# Fitting a helical minibinder to a peptidase inhibitor

The binder covers a patch of strands and loops on a peptidase inhibitor family I36 protein from Saccharothrix. This surface mixes exposed leucine and phenylalanine side chains with polar groups.

Target sequence: MKAVRTALCAVFAVLALTASTASTAHASAAPEPTCAVLAPYDFECVFVGVVKGRVFLDPVAQRATTQVYLGHSLFGWQKVAEATWPRSRVQAATCGTAFNHTACLYTDFNWSERFVSLRATYDEREIGNWRFTW

Starting binder, with three helices: HRLSDEELRAEIRRNRERIEAVEARFRQFMLDNRAAAGANYDPNKEQPGQEPYRRMRDVRRLLERFERGEVDEAEAEEAREKYRELMEYLADQ

All structures and binding changes here come from computer prediction, with no laboratory measurement. Each round modifies the incumbent, the best design so far, and is compared with it. Substitutions are always in the binder.

## Round 1

Q: V22 in helix 1 grazes target F75, while E51 in helix 2 lies against target G76 and hydrogen-bonds to the backbone of target W77. What does V22L/E51W do?

A: It ranks far worse, with no reliable binding pose. Tryptophan cannot accept a hydrogen bond as glutamate does, which may contribute.

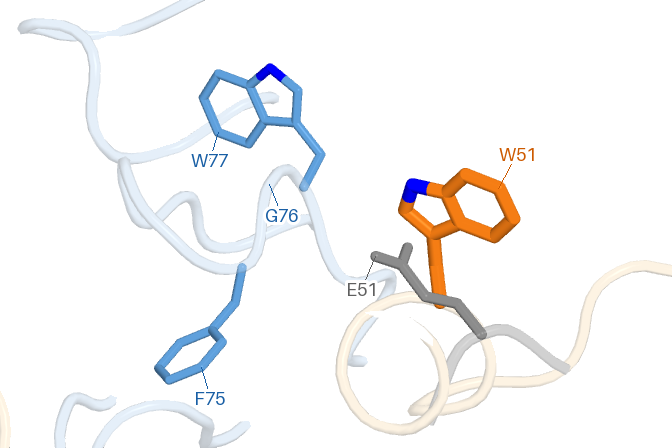
E51W near target F75, G76 and W77, with the old side chain gray, the new one orange and target residues blue. Here and below, any dashes link polar atoms that lie close in one sampled model; some don't hold up in repeat predictions, and the text doesn't count them.

## Round 2

Q: F29 in helix 1 touches target Q78, R55 in helix 2 lines target L74, F75 and G76, and Y89 in helix 3 meets target F75 and F99. Loop residue N40 has no lasting contact. How does F29N/N40D/R55N/Y89F fare?

A: Predicted affinity is far higher, and this becomes the incumbent. N29 hydrogen-bonds to target Q78, and N55 both touches target F75 and bonds to its backbone. F89 adds target H72 to its neighbors, while D40 stays uninvolved. Short amides plausibly suit these polar partners, though no single substitution can claim the gain.

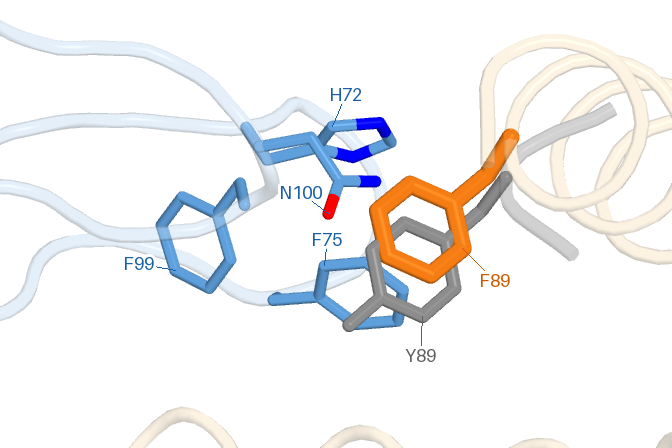
Y89F with target H72, F75, F99 and N100.

## Round 3

Q: F26 in helix 1 spans target F75 and F99, and D92 in helix 3 brushes target N100. What comes of F26L/D92Q?

A: The variant ranks worse. L26 keeps target F75 but loses F99, and Q92 remains peripheral. Binder V22, G49 and E51 gain contacts, yet these apparently do not make up for the smaller side chain at 26.

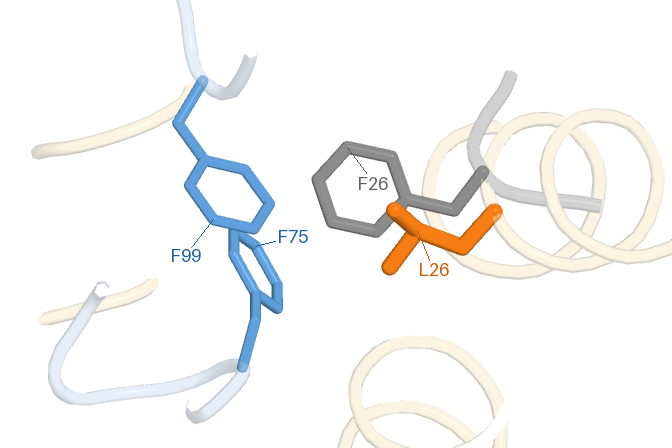
F26L with target F75 and F99.

## Round 4

Q: E51 rests on target G76, and F89 on target H72, F75 and F99. V59 in helix 2 skims target L74, and terminal Q93 skims target N100. What about E51L/V59S/F89L/Q93A?

A: It is predicted to bind far more weakly, and its placement is uncertain. Losing the ring at 89 or the carboxylate at 51 could be responsible.

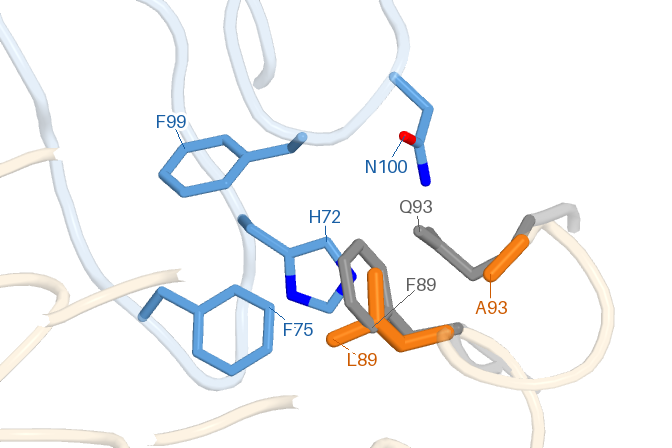
F89L/Q93A overlaid on the earlier pose, with target H72, F75, F99 and N100.

## Round 5

Q: E85 in helix 3 hydrogen-bonds to target S73 and touches target L74; E51 borders target G76. How does E51F/E85M compare?

A: Predicted affinity falls sharply, with no dependable pose. Two acids become hydrophobic beside a serine and exposed backbone, probably a poor match.

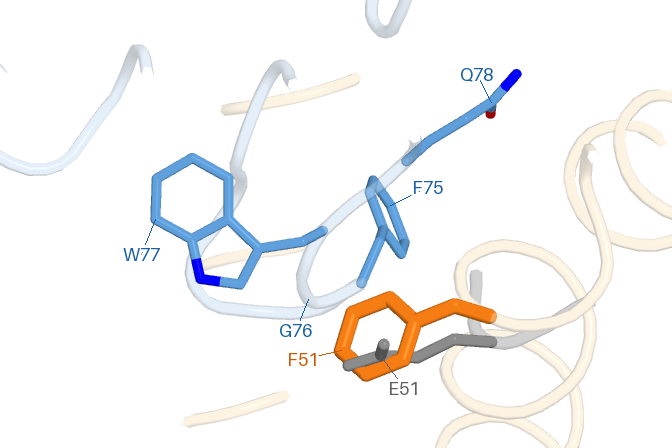
E51F overlaid on the earlier pose, with target F75, G76, W77 and Q78.

## Round 6

Q: F26 and F89 both contact target F75 and F99, with F89 also reaching target H72. What is the effect of F26Y/F89M?

A: The design ranks far worse and cannot be placed reliably. An added hydroxyl and a lost ring may each disturb this aromatic cluster.

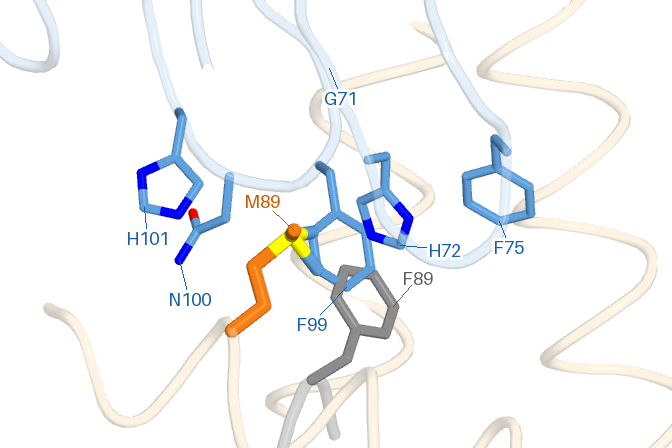
F89M with target G71, H72, F75, F99, N100 and H101.

## Round 7

Q: F26 touches target F75 and F99, and P52 in helix 2 touches target F99. N33 in helix 1 and loop residue P48 graze target Q78, with P48 also near target K79. How does F26M/N33Q/P48G/P52L do?

A: Predicted affinity is much lower. L52 reaches target F75, Q78 and F99, but M26 and F89 both lose target F99, and N29 loses its hydrogen bond. Q33 makes no lasting contact and G48 only faint ones. The losses seem to outweigh the wider reach at 52.

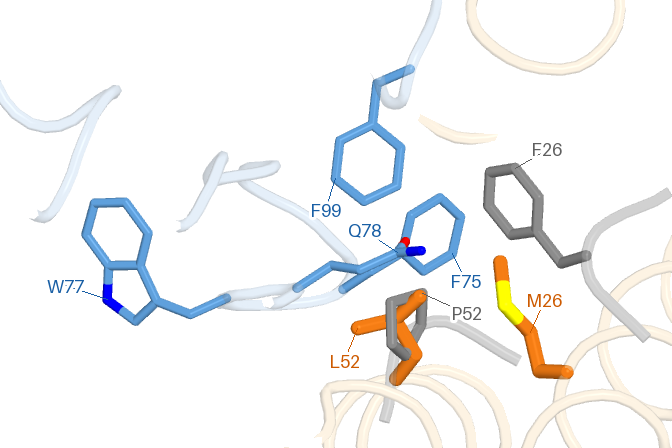
P52L/F26M with target F75, W77, Q78 and F99.

## Round 8

Q: Loop residue G49 skims target Q78, and P52 meets target F99. In helix 3, L86 touches target L74 and F89 touches target H72, F75 and F99. What follows from G49R/P52A/L86F/F89W?

A: It ranks far worse, without a convincing pose. Two enlarged side chains in helix 3 might crowd the target.

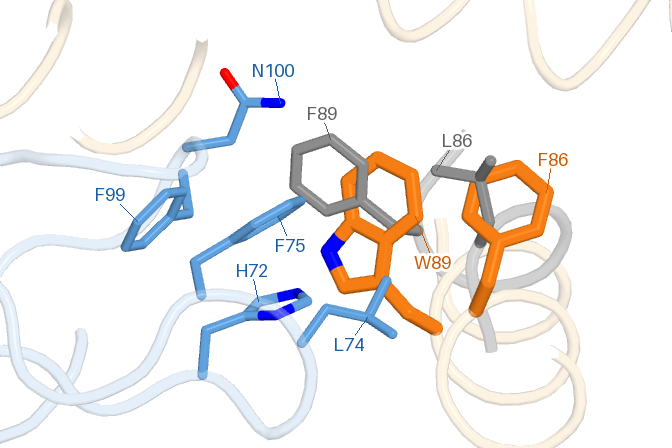
F89W/L86F with target H72, L74, F75, F99 and N100.

## Round 9

Q: K82 in helix 3 lies along target L74, E51 adjoins target G76, and F26 and F89 share target F75 and F99. Where does F26L/E51Y/K82R/F89W rank?

A: Far worse than the incumbent, with its position unresolved. F26L still allows a pose in round 3, so the other substitutions probably add to the cost.

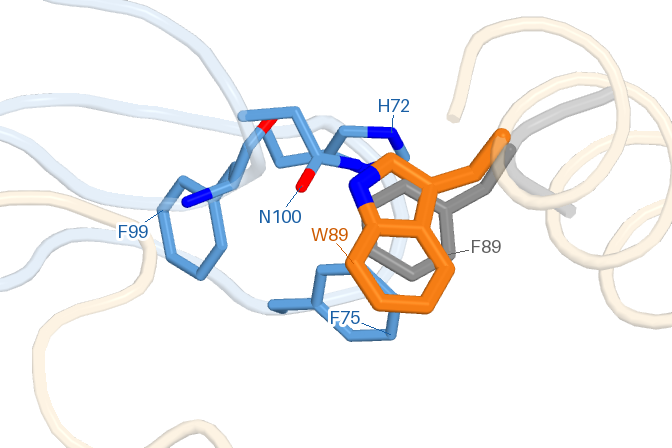
F89W overlaid on the earlier pose, with target H72, F75, F99 and N100.

## Round 10

Q: P52 contacts target F99, and K82 contacts target L74. What happens with P52K/K82E?

A: The variant is predicted to bind much more weakly, and no trustworthy complex emerges. Both new charges would sit near hydrophobic side chains, where shedding water may be costly.

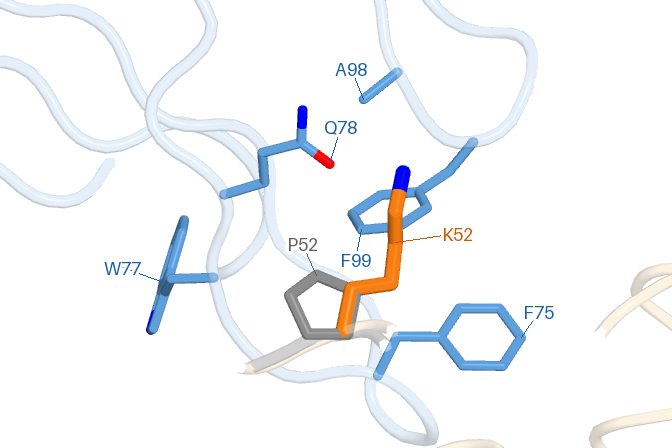
P52K overlaid on the earlier pose, with target F75, W77, Q78, A98 and F99.

## Round 11

Q: E51 sits against target G76, and N55 hydrogen-bonds to the backbone of target F75. What does E51L/N55M bring?

A: Far lower predicted affinity and no settled pose. Neither new side chain is a good hydrogen-bond partner, so this stretch of target backbone may go unsatisfied.

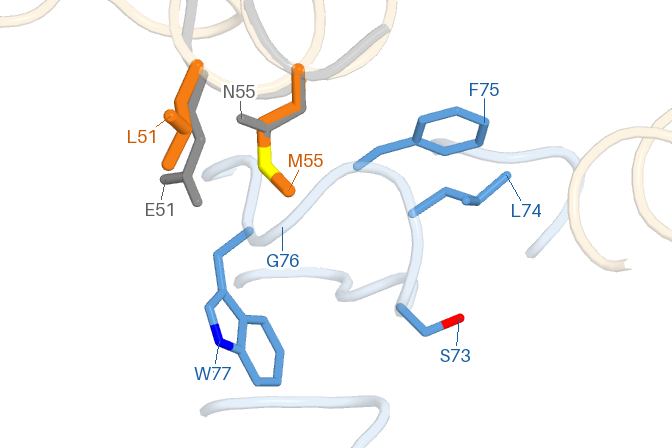
N55M/E51L overlaid on the earlier pose, with target S73, L74, F75, G76 and W77.

## Round 12

Q: F26 bridges target F75 and F99, N29 hydrogen-bonds to target Q78, and N33 and V59 lightly touch target Q78 and L74, respectively. How does F26I/N29H/N33H/V59Y turn out?

A: It ranks much worse, and the binding mode is unclear. Losing the ring at 26 is one possible cause, though three other positions grow bulkier too.

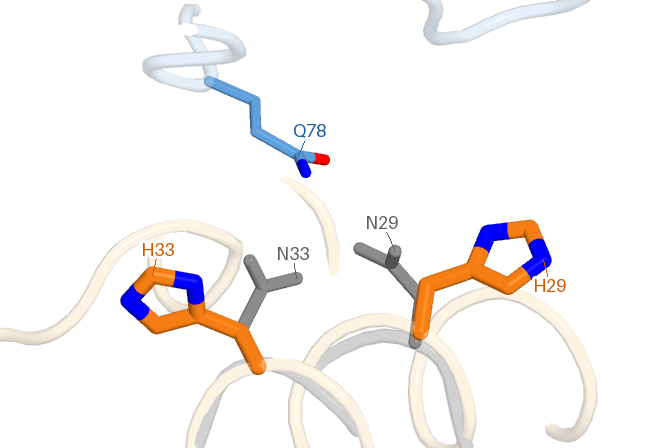
N33H/N29H overlaid on the earlier pose, with target Q78.

## Round 13

Q: N29 hydrogen-bonds to target Q78, which N33 only brushes. What is the result of N29M/N33D?

A: Predicted affinity is lower. M29 touches target Q78 without the hydrogen bond, and D33 forms a salt bridge with target K79. V22 and P48 gain contacts, while P52 loses target F99. An exposed salt bridge often contributes little and may not repay these losses.

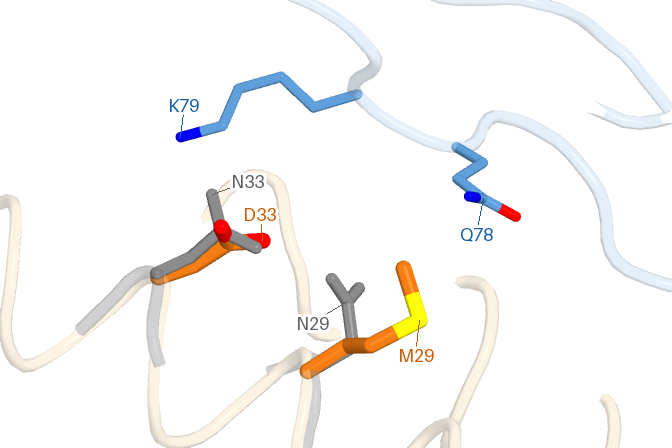
N29M/N33D with target Q78 and K79, the old binder overlaid on the new pose.

## Round 14

Q: N33 is at the fringe of target Q78, while F89 nestles among target H72, F75 and F99. How does N33S/F89M perform?

A: It ranks far worse and lacks a credible pose. Since N33 makes so little contact and round 6 also carries F89M, suspicion falls on the lost ring.

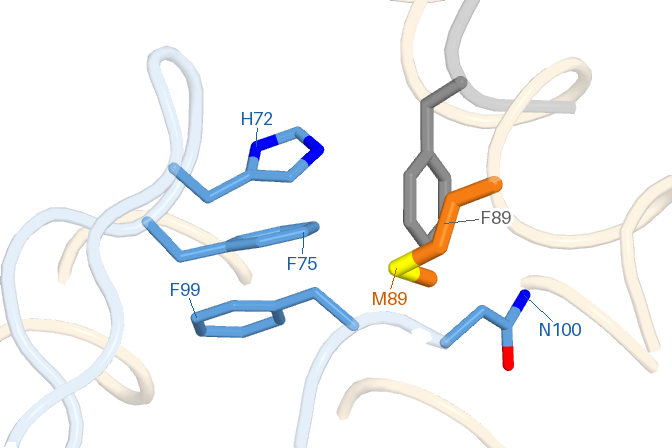
F89M with target H72, F75, F99 and N100.

## Round 15

Q: In helix 2, E51 meets target G76 and M56 meets target F75. E85 and L86 flank target L74, with E85 also bonding to target S73. What does E51H/M56S/E85P/L86F yield?

A: Predicted affinity drops steeply, and the pose is undetermined. Proline may distort helix 3, and serine offers less hydrophobic surface than methionine.

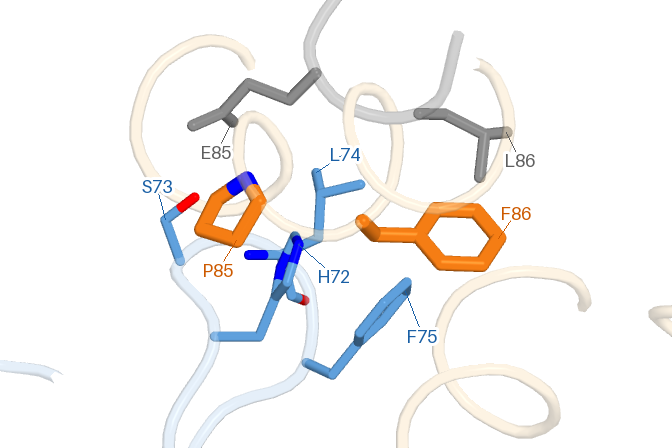
E85P/L86F overlaid on the earlier pose, with target H72, S73, L74 and F75.

## Round 16

Q: Loop residue Q47 has no persistent target contact, and P52 touches target F99. How does Q47L/P52F fare?

A: It is predicted to bind more tightly and becomes the incumbent, retaining the round 2 substitutions. F52 spreads across target F75, G76, W77, Q78 and F99. R25 and N29 gain target F99 as F89 loses it, and E51 regains its hydrogen bond to the backbone of target W77. L47 still makes no lasting contact, so the broad ring at 52 is the likelier cause, though it is not tested alone.

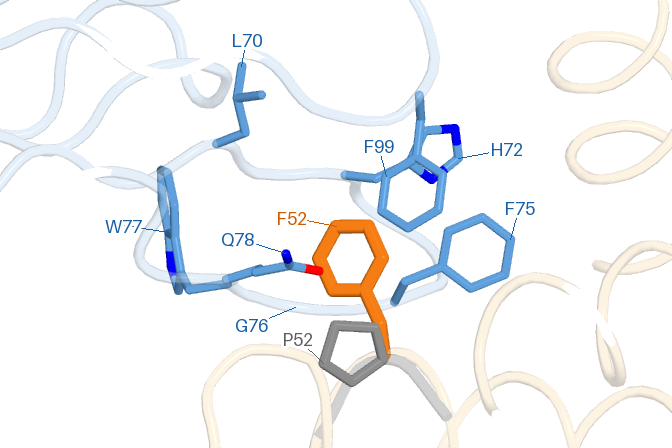
P52F with target L70, H72, F75, G76, W77, Q78 and F99.

## Round 17

Q: E51 and N55 hydrogen-bond to the backbone of target W77 and F75, respectively. F26 touches target F75 and F99, and F89 touches target H72 and F75. What about F26M/E51K/N55S/F89Y?

A: The variant ranks far worse, with no reliable placement. Both backbone hydrogen bonds and the ring at 26 are at risk. Y89 is a weaker suspect, since the starting design accommodates it.

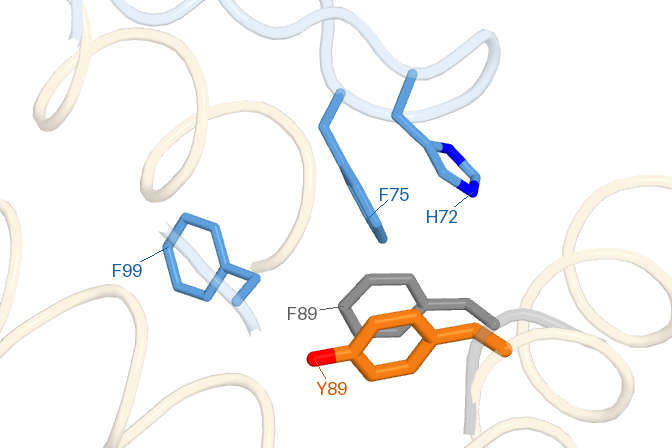
F89Y overlaid on the earlier pose, with target H72, F75 and F99.

## Round 18

Q: N33 grazes target Q78. In this incumbent, Q93 lies against target F99 and hydrogen-bonds to its backbone and to target N100. What does N33F/Q93N do?

A: Predicted affinity is far lower. F33 only skims target Q78 and K79, and N93 loses the hydrogen bonds. R25 also loses target F99, and D92 its hydrogen bond to target H101. Asparagine, one carbon shorter than glutamine, may be unable to hold the terminus against this loop.

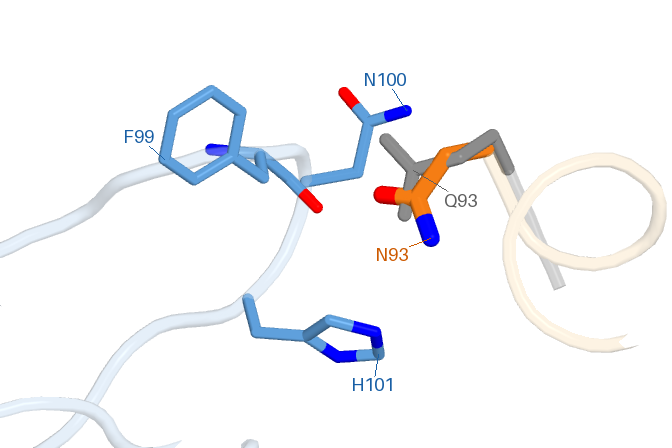
Q93N with target F99, N100 and H101.

## Round 19

Q: R25 in helix 1 touches target F99, and L86 touches target L74. E51 bonds to the backbone of target W77, while F52 covers target F75 through Q78 and F99. What comes of R25L/E51P/F52P/L86Y?

A: It is predicted to bind far more weakly, without a well-defined pose. Adjacent prolines remove a carboxylate and a broad ring, and may also reshape the start of helix 2.

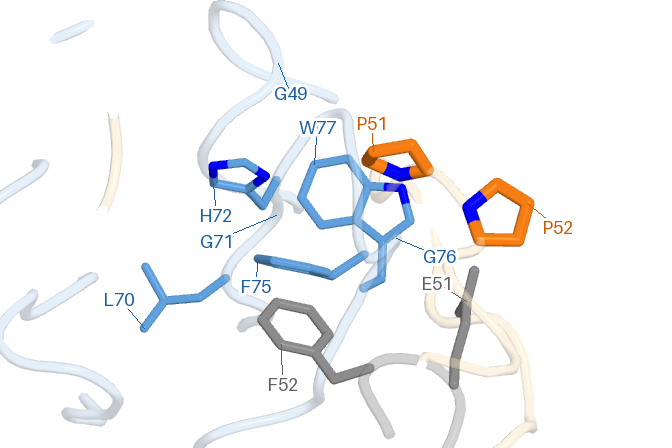
F52P/E51P overlaid on the earlier pose, with target G49, L70, G71, H72, F75, G76 and W77.

## What this target wants

The best design is that of round 16, carrying F29N/N40D/Q47L/P52F/R55N/Y89F. It ranks far better than the start, and its interface is predicted with confidence.

Final binder: HRLSDEELRAEIRRNRERIEAVEARFRQNMLDNRAAAGADYDPNKELPGQEFYRNMRDVRRLLERFERGEVDEAEAEEAREKYRELMEFLADQ

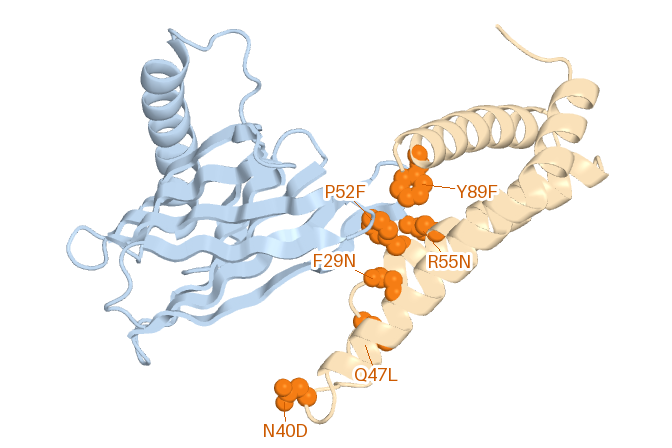
The final complex, with the target pale blue, the binder pale orange and side chains that differ from the start as orange spheres.

The predictions favor an aromatic center, with phenylalanines at binder positions 26, 52 and 89 around target F75. The first two also reach target F99, and M56 adds cover on target F75. Beside them, binder V59, K82, E85 and L86 enclose target L74.

Around this center, the predictions favor polar side chains of suitable length. Binder E51 and N55 bond to the backbone of target W77 and F75, and N29 bonds to target Q78. At the binder's terminus, D92 and Q93 engage target F99, N100 and H101.

Replacing E51 is the clearest thing to avoid, as every variant that does so loses a reliable pose. Variants that replace F26, put leucine, methionine or tryptophan at 89, enlarge L86 or shorten Q93 also rank worse. These substitutions always come with others, so their individual costs remain inferences. Added contacts alone do not ensure higher predicted affinity: the favored design extends its aromatic packing while keeping its hydrogen bonds to the target backbone.